The target was a phage tail assembly protein from Pseudomonadota.

Target sequence: MSISIKKLSDDVFEVIVAKTSTTTHTVTVTDQSLTDLTDDNATKVQLLEFSFNFLLEREPNTSILSSFDINVISRYFSDYRDEVTRWCDES

Starting minibinder sequence: VGEREEARALAEEARRLMERYPADEFRVLYNIYLTMVAGRATDSSYNRAVLLTEDILRLMELEEEDRRRLESVYERAKALREMYRRRMRRRQ

Folding the sequences together gives this model.
Amino acid sequence: MSISIKKLSDDVFEVIVAKTSTTTHTVTVTDQSLTDLTDDNATKVQLLEFSFNFLLEREPNTSILSSFDINVISRYFSDYRDEVTRWCDES
Amino acid sequence: VGEREEARALAEEARRLMERYPADEFRVLYNIYLTMVAGRATDSSYNRAVLLTEDILRLMELEEEDRRRLESVYERAKALREMYRRRMRRRQ
Repeated sequence: MSISIKKLSDDVFEVIVAKTSTTTHTVTVTDQSLTDLTDDNATKVQLLEFSFNFLLEREPNTSILSSFDINVISRYFSDYRDEVTRWCDES
Repeated sequence: VGEREEARALAEEARRLMERYPADEFRVLYNIYLTMVAGRATDSSYNRAVLLTEDILRLMELEEEDRRRLESVYERAKALREMYRRRMRRRQ
């Protein structure tokens, strides 16, 4: 399984998950979202790598929306914000 | 009707909506219900099915008949989540 991330614009990233079925996701990460989630202790790419690892531990890539704002994760996974904080503290 | 049979019925409802709307949300909902049919679903799967359905109803433009059917799907998804949670409590 591999995750690759390509910056499309300042706030928009393409994330490709190569598994049995390859899926592509367009994810919006605004500066405000990065600050809210990480207190600017991580880059947007680092947050995306963490976030997709978090998601893939809990669901198959075929159950991830093809387009979403990073904040959507916390709506569906109540432990996400705490896990981001923990990850940032470990770095 | 058991959890598996209900999940299959809800998967079929999602599939029908996939055919009527280009929205990615119905594909994701369909795939979530397929994990339930396969016996691979977790509490997160059931919770996401409920919340995603709620968001579709709140945010998406739907024909009146489709909305009414999806409202029924929403109630059934909540019931299915409760059935799963009761089963998991008994096993602990």

All structures and binding outcomes described here were predicted by computation rather than measured.

The first trial changed Arg91 to Ala in the starting design, which served as the reference until a variant outranked it. Arg91, in the binder's fourth helix, had no consistent contact with the target. The edit was predicted to be tolerated, with about the same rank, and was not kept. Alanine made no consistent contact either, suggesting that this position mattered little to the interface.

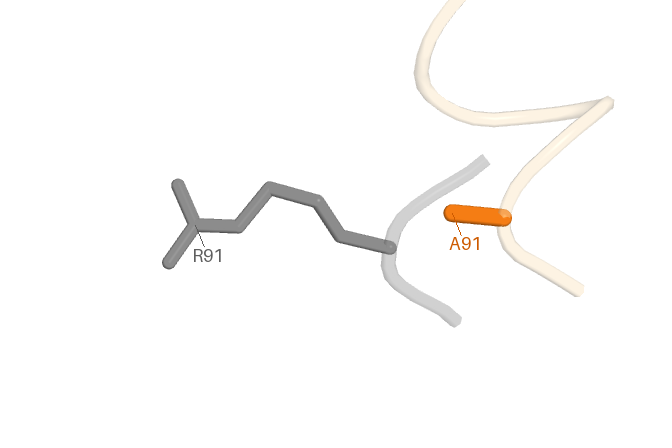
Arg91 to Ala, with the old side chain gray and the new one orange; target residues, blue in close-ups, are too distant to appear. Only one of the repeated predictions is pictured each time, with dashes for its possible hydrogen bonds; the text goes by what most predictions agree on, which may be fewer bonds.

The second trial changed Asp55 to Asn in the third helix. The aspartate lay against target Arg75, formed a salt bridge with it and hydrogen-bonded to target Tyr76. The variant ranked far lower and could not be placed reliably on the target. Asparagine is similar in size but neutral, so the negative charge facing Arg75 was probably what mattered.

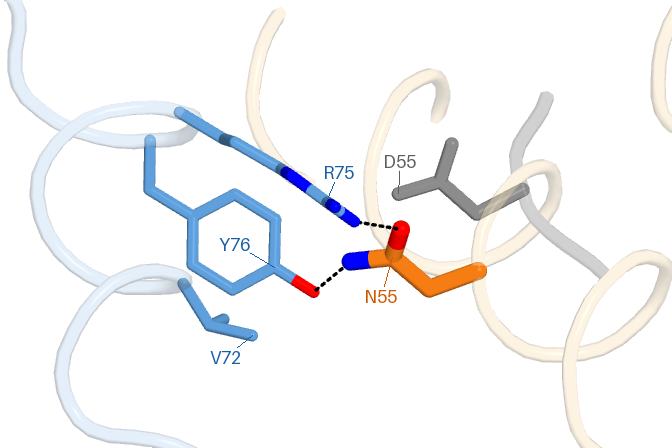
Asp55 to Asn, with target Val72, Arg75 and Tyr76.

In the second helix, Ile32 only grazed target Ser63. Changing Ile32 to Thr brought a large predicted loss and left the binding arrangement uncertain. So light a contact did not explain the result; the smaller, more polar threonine may have weakened the binder's own packing.

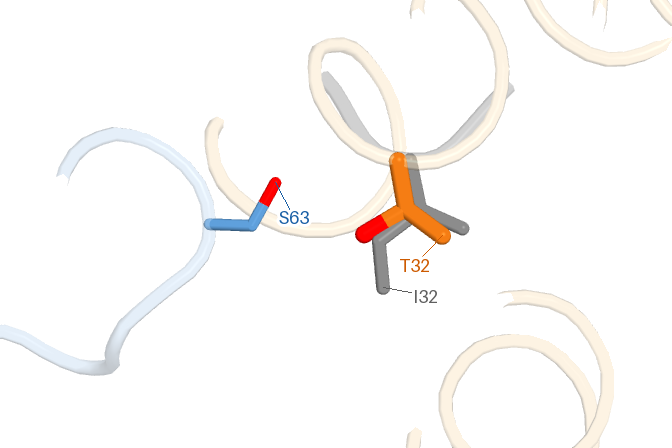
Ile32 to Thr, beside target Ser63.

Next came Leu52 to Val, in the third helix, where leucine brushed target Tyr76. This variant ranked lower, with no dependable model of the complex. Valine is shorter and branches close to the backbone, so it may have filled the space less well or been less suited to the helix.

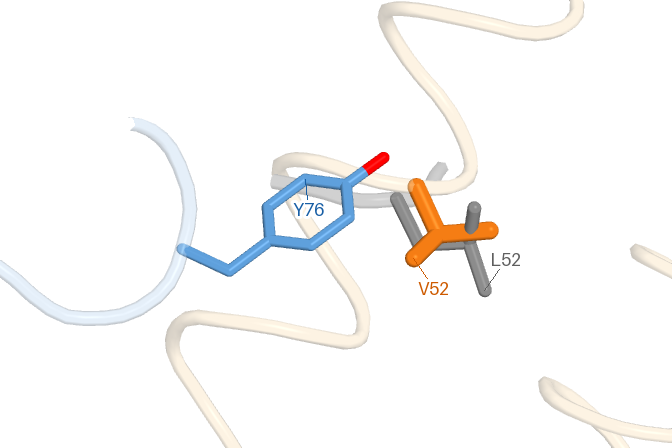
Leu52 to Val, beside target Tyr76.

The fifth trial changed Asp24 to Ser in the second helix. Aspartate hydrogen-bonded to both the backbone and the side chain of target Ser66. The edit was predicted to be damaging, and the binder's placement became uncertain. A short hydroxyl side chain probably could not reproduce the hydrogen bonds accepted by a carboxylate.

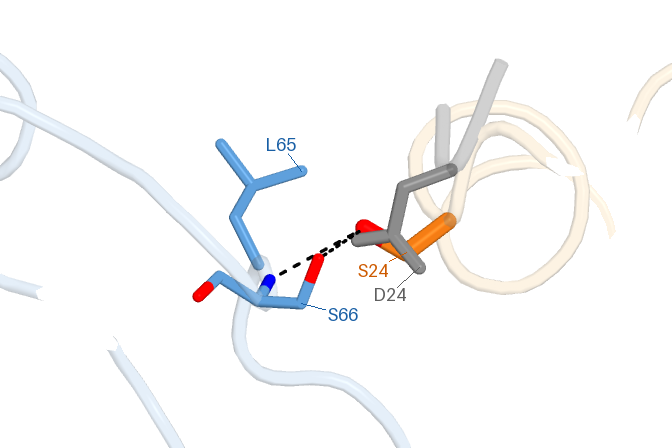
Asp24 to Ser, with target Leu65 and Ser66.

The neighboring binder residue, Glu25, rested against target Leu65. Changing Glu25 to Lys left the rank essentially unchanged, so the starting design remained the reference. Lysine only skimmed Leu65, which suggested that neither a negative charge nor close packing was essential here.

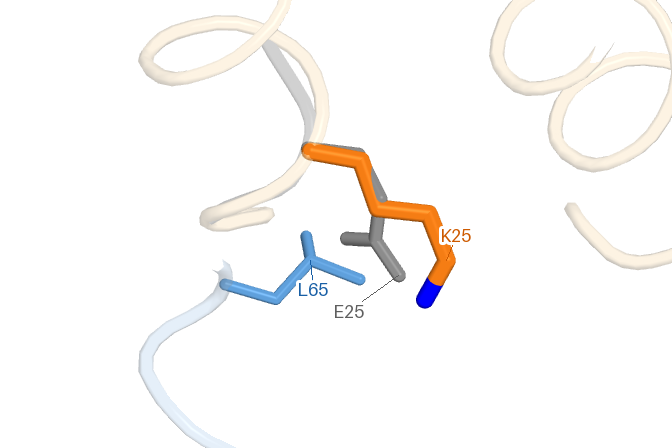
Glu25 to Lys, beside target Leu65.

The seventh trial changed Ser45 to Thr in the third helix, where serine had no persistent target contact. The result was a large predicted gain, and this variant became the reference. Threonine also lacked a persistent contact in this model, so the contacts did not explain the gain. Its extra methyl group may have improved local packing in the binder.

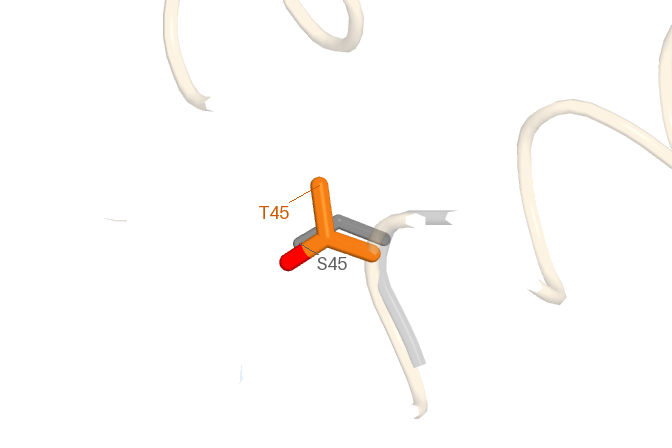
Ser45 to Thr, with no target residue near enough to be drawn.

With Thr45 in place, the next trial changed Asn31 to Gly in the second helix. Asparagine sat against target Thr62 and hydrogen-bonded to its backbone. The variant ranked far below the reference. Glycine kept no regular target contact; elsewhere, binder Asp55 gained packing against target Arg75, while binder Arg48 lost its packing against target Glu59. Removing the amide probably cost a hold on the target loop, and glycine's flexibility may also have loosened the helix.

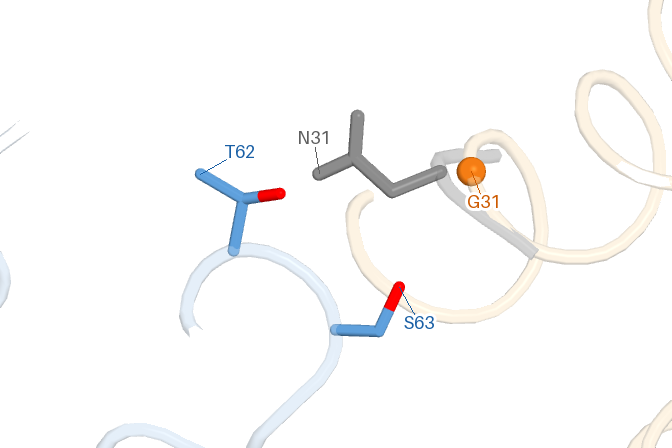
Asn31 to Gly, with target Thr62 and Ser63.

The ninth trial changed Asp24 to Tyr, replacing the carboxylate that hydrogen-bonded to target Ser66. A large predicted loss followed, with no well-defined bound arrangement. The bulky, neutral ring was probably unable to meet the serine's backbone and hydroxyl as aspartate had.

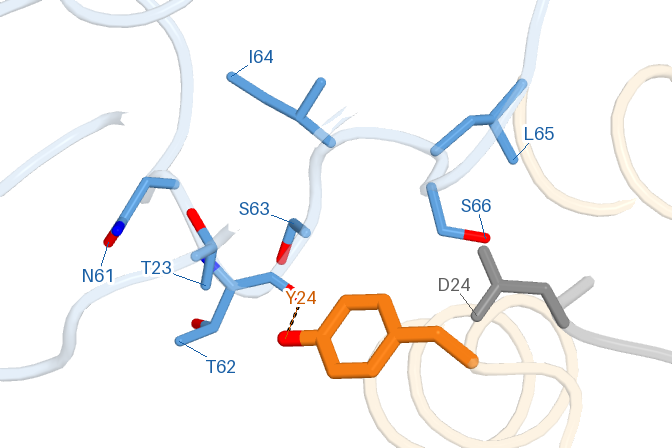
Asp24 to Tyr, with target Thr23 and the stretch from Asn61 to Ser66.

Tyr33, in the binder's second helix, had no sustained contact with the target. Changing Tyr33 to Phe was predicted to be strongly advantageous, and Phe33 joined Thr45 in the reference. Phenylalanine made no sustained contact either, and binder Arg48 stopped packing against target Glu59, so the interface offered no clear explanation. Removing the hydroxyl may have let the ring sit better among the binder's own nonpolar residues.

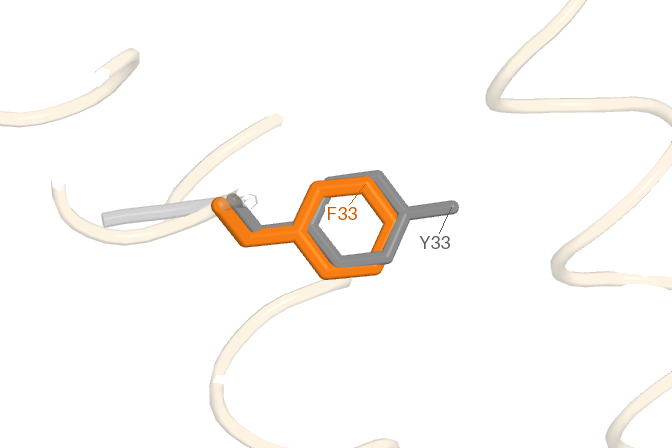
Tyr33 to Phe, with no target residue within drawing distance.

The eleventh trial changed Ile32 to Gln, where isoleucine still made only glancing contact with target Ser63. This design ranked far lower. Glutamine touched Ser63 just as lightly, but the adjacent binder residue, Asn31, lost its packing against target Thr62. Since threonine and glutamine both fared poorly, a hydrophobic side chain here probably helped support the residues facing the loop.

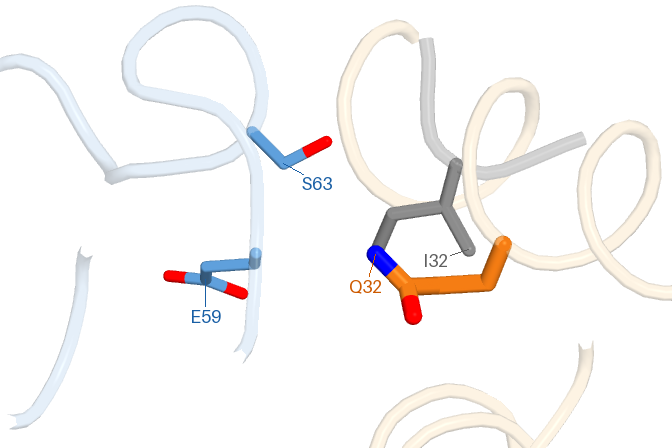
Ile32 to Gln, with target Glu59 and Ser63.

In the reference, binder Asp24 now pressed against target Ser66 as well as hydrogen-bonding to it. Changing Asp24 to Lys was predicted to be severely damaging, and no reliable binding position emerged. Lysine is long, positive and a hydrogen-bond donor, probably a poor match for a site that had offered donors to aspartate.

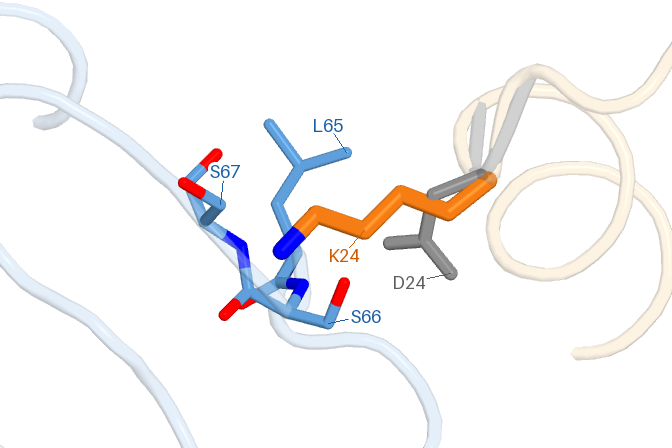
Asp24 to Lys, laid onto the earlier design's pose, with target Leu65, Ser66 and Ser67.

The thirteenth trial changed Asp24 to Met, with the same contacts to target Ser66 at stake. The variant ranked far lower, and its position on the target was unresolved. Methionine is flexible but largely nonpolar. Small polar, aromatic, positive and hydrophobic replacements had now all lost ground, pointing to a specific need for the carboxylate.

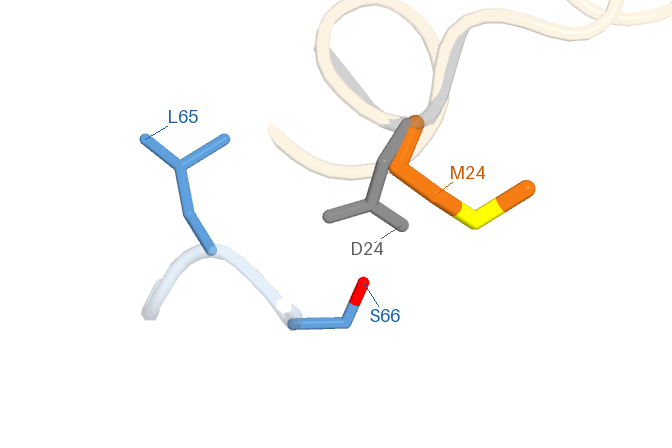
Asp24 to Met, overlaid on the earlier design's pose, with target Leu65 and Ser66.

The next edit was Leu52 to Pro, at a leucine that by now lay against target Tyr76. It produced a large predicted loss and no trustworthy model of the complex. Proline lacks the backbone hydrogen needed for helical hydrogen bonding and probably distorted the third helix. This fitted the milder loss with valine, which also shortens the side chain but disturbs a helix less.

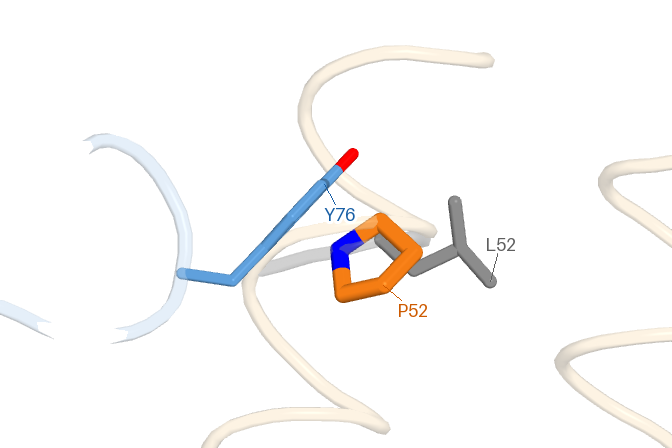
Leu52 to Pro, placed on the earlier design's pose, beside target Tyr76.

The fifteenth trial changed Arg48 to Gln in the third helix. Arginine formed a salt bridge with target Glu59, hydrogen-bonded to the backbone of target Ser63 and leaned on target Tyr76 and Phe77. The variant ranked lower. Glutamine kept the Ser63 and Tyr76 contacts, but traded the salt bridge for a hydrogen bond and no longer packed against Phe77. The lost charge, the reduced packing or both could have been responsible.

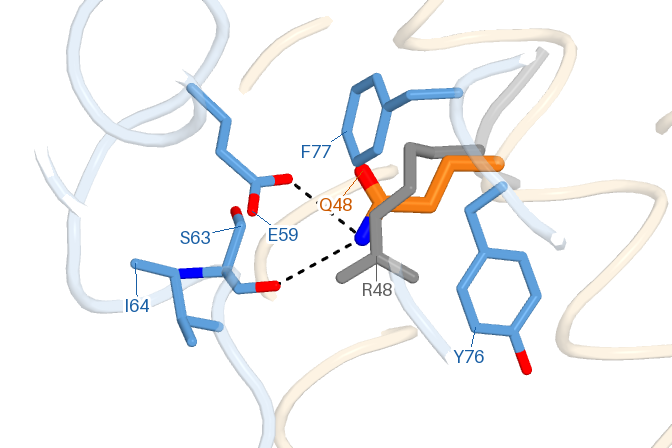
Arg48 to Gln, with target Glu59, Ser63, Ile64, Tyr76 and Phe77.

From the binder's second helix, Arg27 hydrogen-bonded to the backbone of target Thr62 and Ile64. Changing Arg27 to Trp was predicted to be highly damaging. Tryptophan lost those bonds and made only faint contact with Thr62. Its rigid ring probably could not reach the loop's carbonyl groups as arginine's long, flexible side chain had.

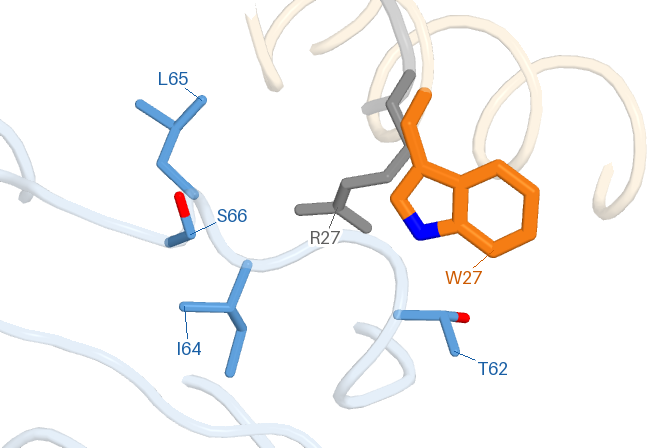
Arg27 to Trp, with target Thr62, Ile64, Leu65 and Ser66.

The seventeenth trial changed Arg48 to Tyr, replacing the arginine that linked target Glu59, the Ser63 backbone, Tyr76 and Phe77. The variant ranked higher and became the reference. Tyrosine gave up the salt bridge but kept the hydrogen bond to the Ser63 backbone, and it fitted against Glu59, Ser63, Tyr76 and Phe77. Taken with the glutamine result, this suggested that broad packing combined with a hydrogen-bond donor mattered more here than positive charge.

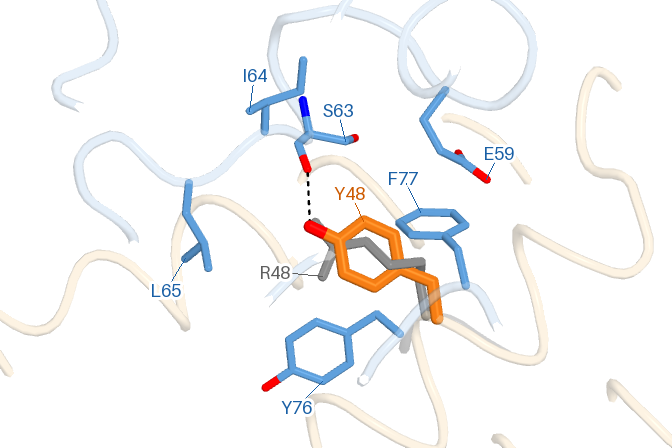
Arg48 to Tyr, with target Glu59, Ser63, Ile64, Leu65, Tyr76 and Phe77.

The best design overall carried Ser45 to Thr, Tyr33 to Phe and Arg48 to Tyr. It ranked far higher than the start, and its interface was predicted with confidence.

Final sequence: VGEREEARALAEEARRLMERYPADEFRVLYNIFLTMVAGRATDSTYNYAVLLTEDILRLMELEEEDRRRLESVYERAKALREMYRRRMRRRQ

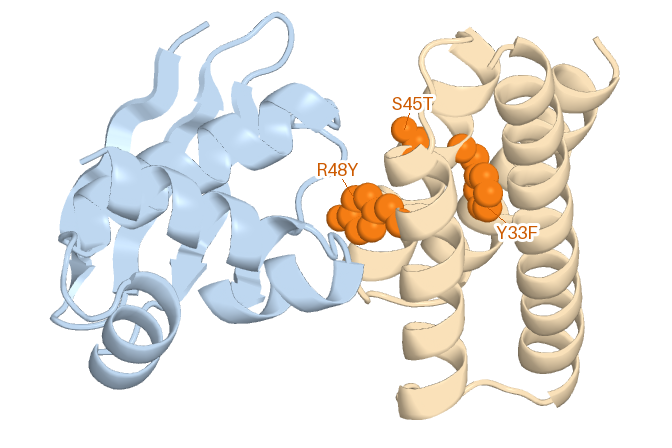
The whole final complex, with the target pale blue, the binder pale orange and the side chains that differ from the start shown as orange spheres.

Against this target, the predictions favored a binder whose second helix supplied hydrogen bonds to the target loop from Thr62 to Ser66, especially its backbone. That meant a carboxylate at binder position 24, a long hydrogen-bond donor such as arginine at 27 and an amide at 31. Binder Val28 added nonpolar contact with target Ser63 and Leu65, while position 25 accepted either charge.

On the third helix, the predictions favored an aromatic hydrogen-bond donor at 48, spanning the target loop and target Tyr76 and Phe77, with leucine at 52 against Tyr76 and a negative charge at 55 facing target Arg75. Threonine was preferred to serine at 45. In the final model it lay against target Glu59 and hydrogen-bonded to it, although those contacts were not established when the edit was first made. Binder Ser44 also hydrogen-bonded to Glu59, and binder Leu51 met Tyr76, but these residues, like Val28, were never varied.

Positions with little or no target contact counted too: the predictions favored hydrophobic isoleucine at 32 and phenylalanine at 33, perhaps as support for the binding surface. They disfavored every tested replacement of binder Asp24, tryptophan at 27, glycine at 31, polar side chains at 32, the smaller glutamine at 48, valine or proline at 52, and loss of the charge at 55.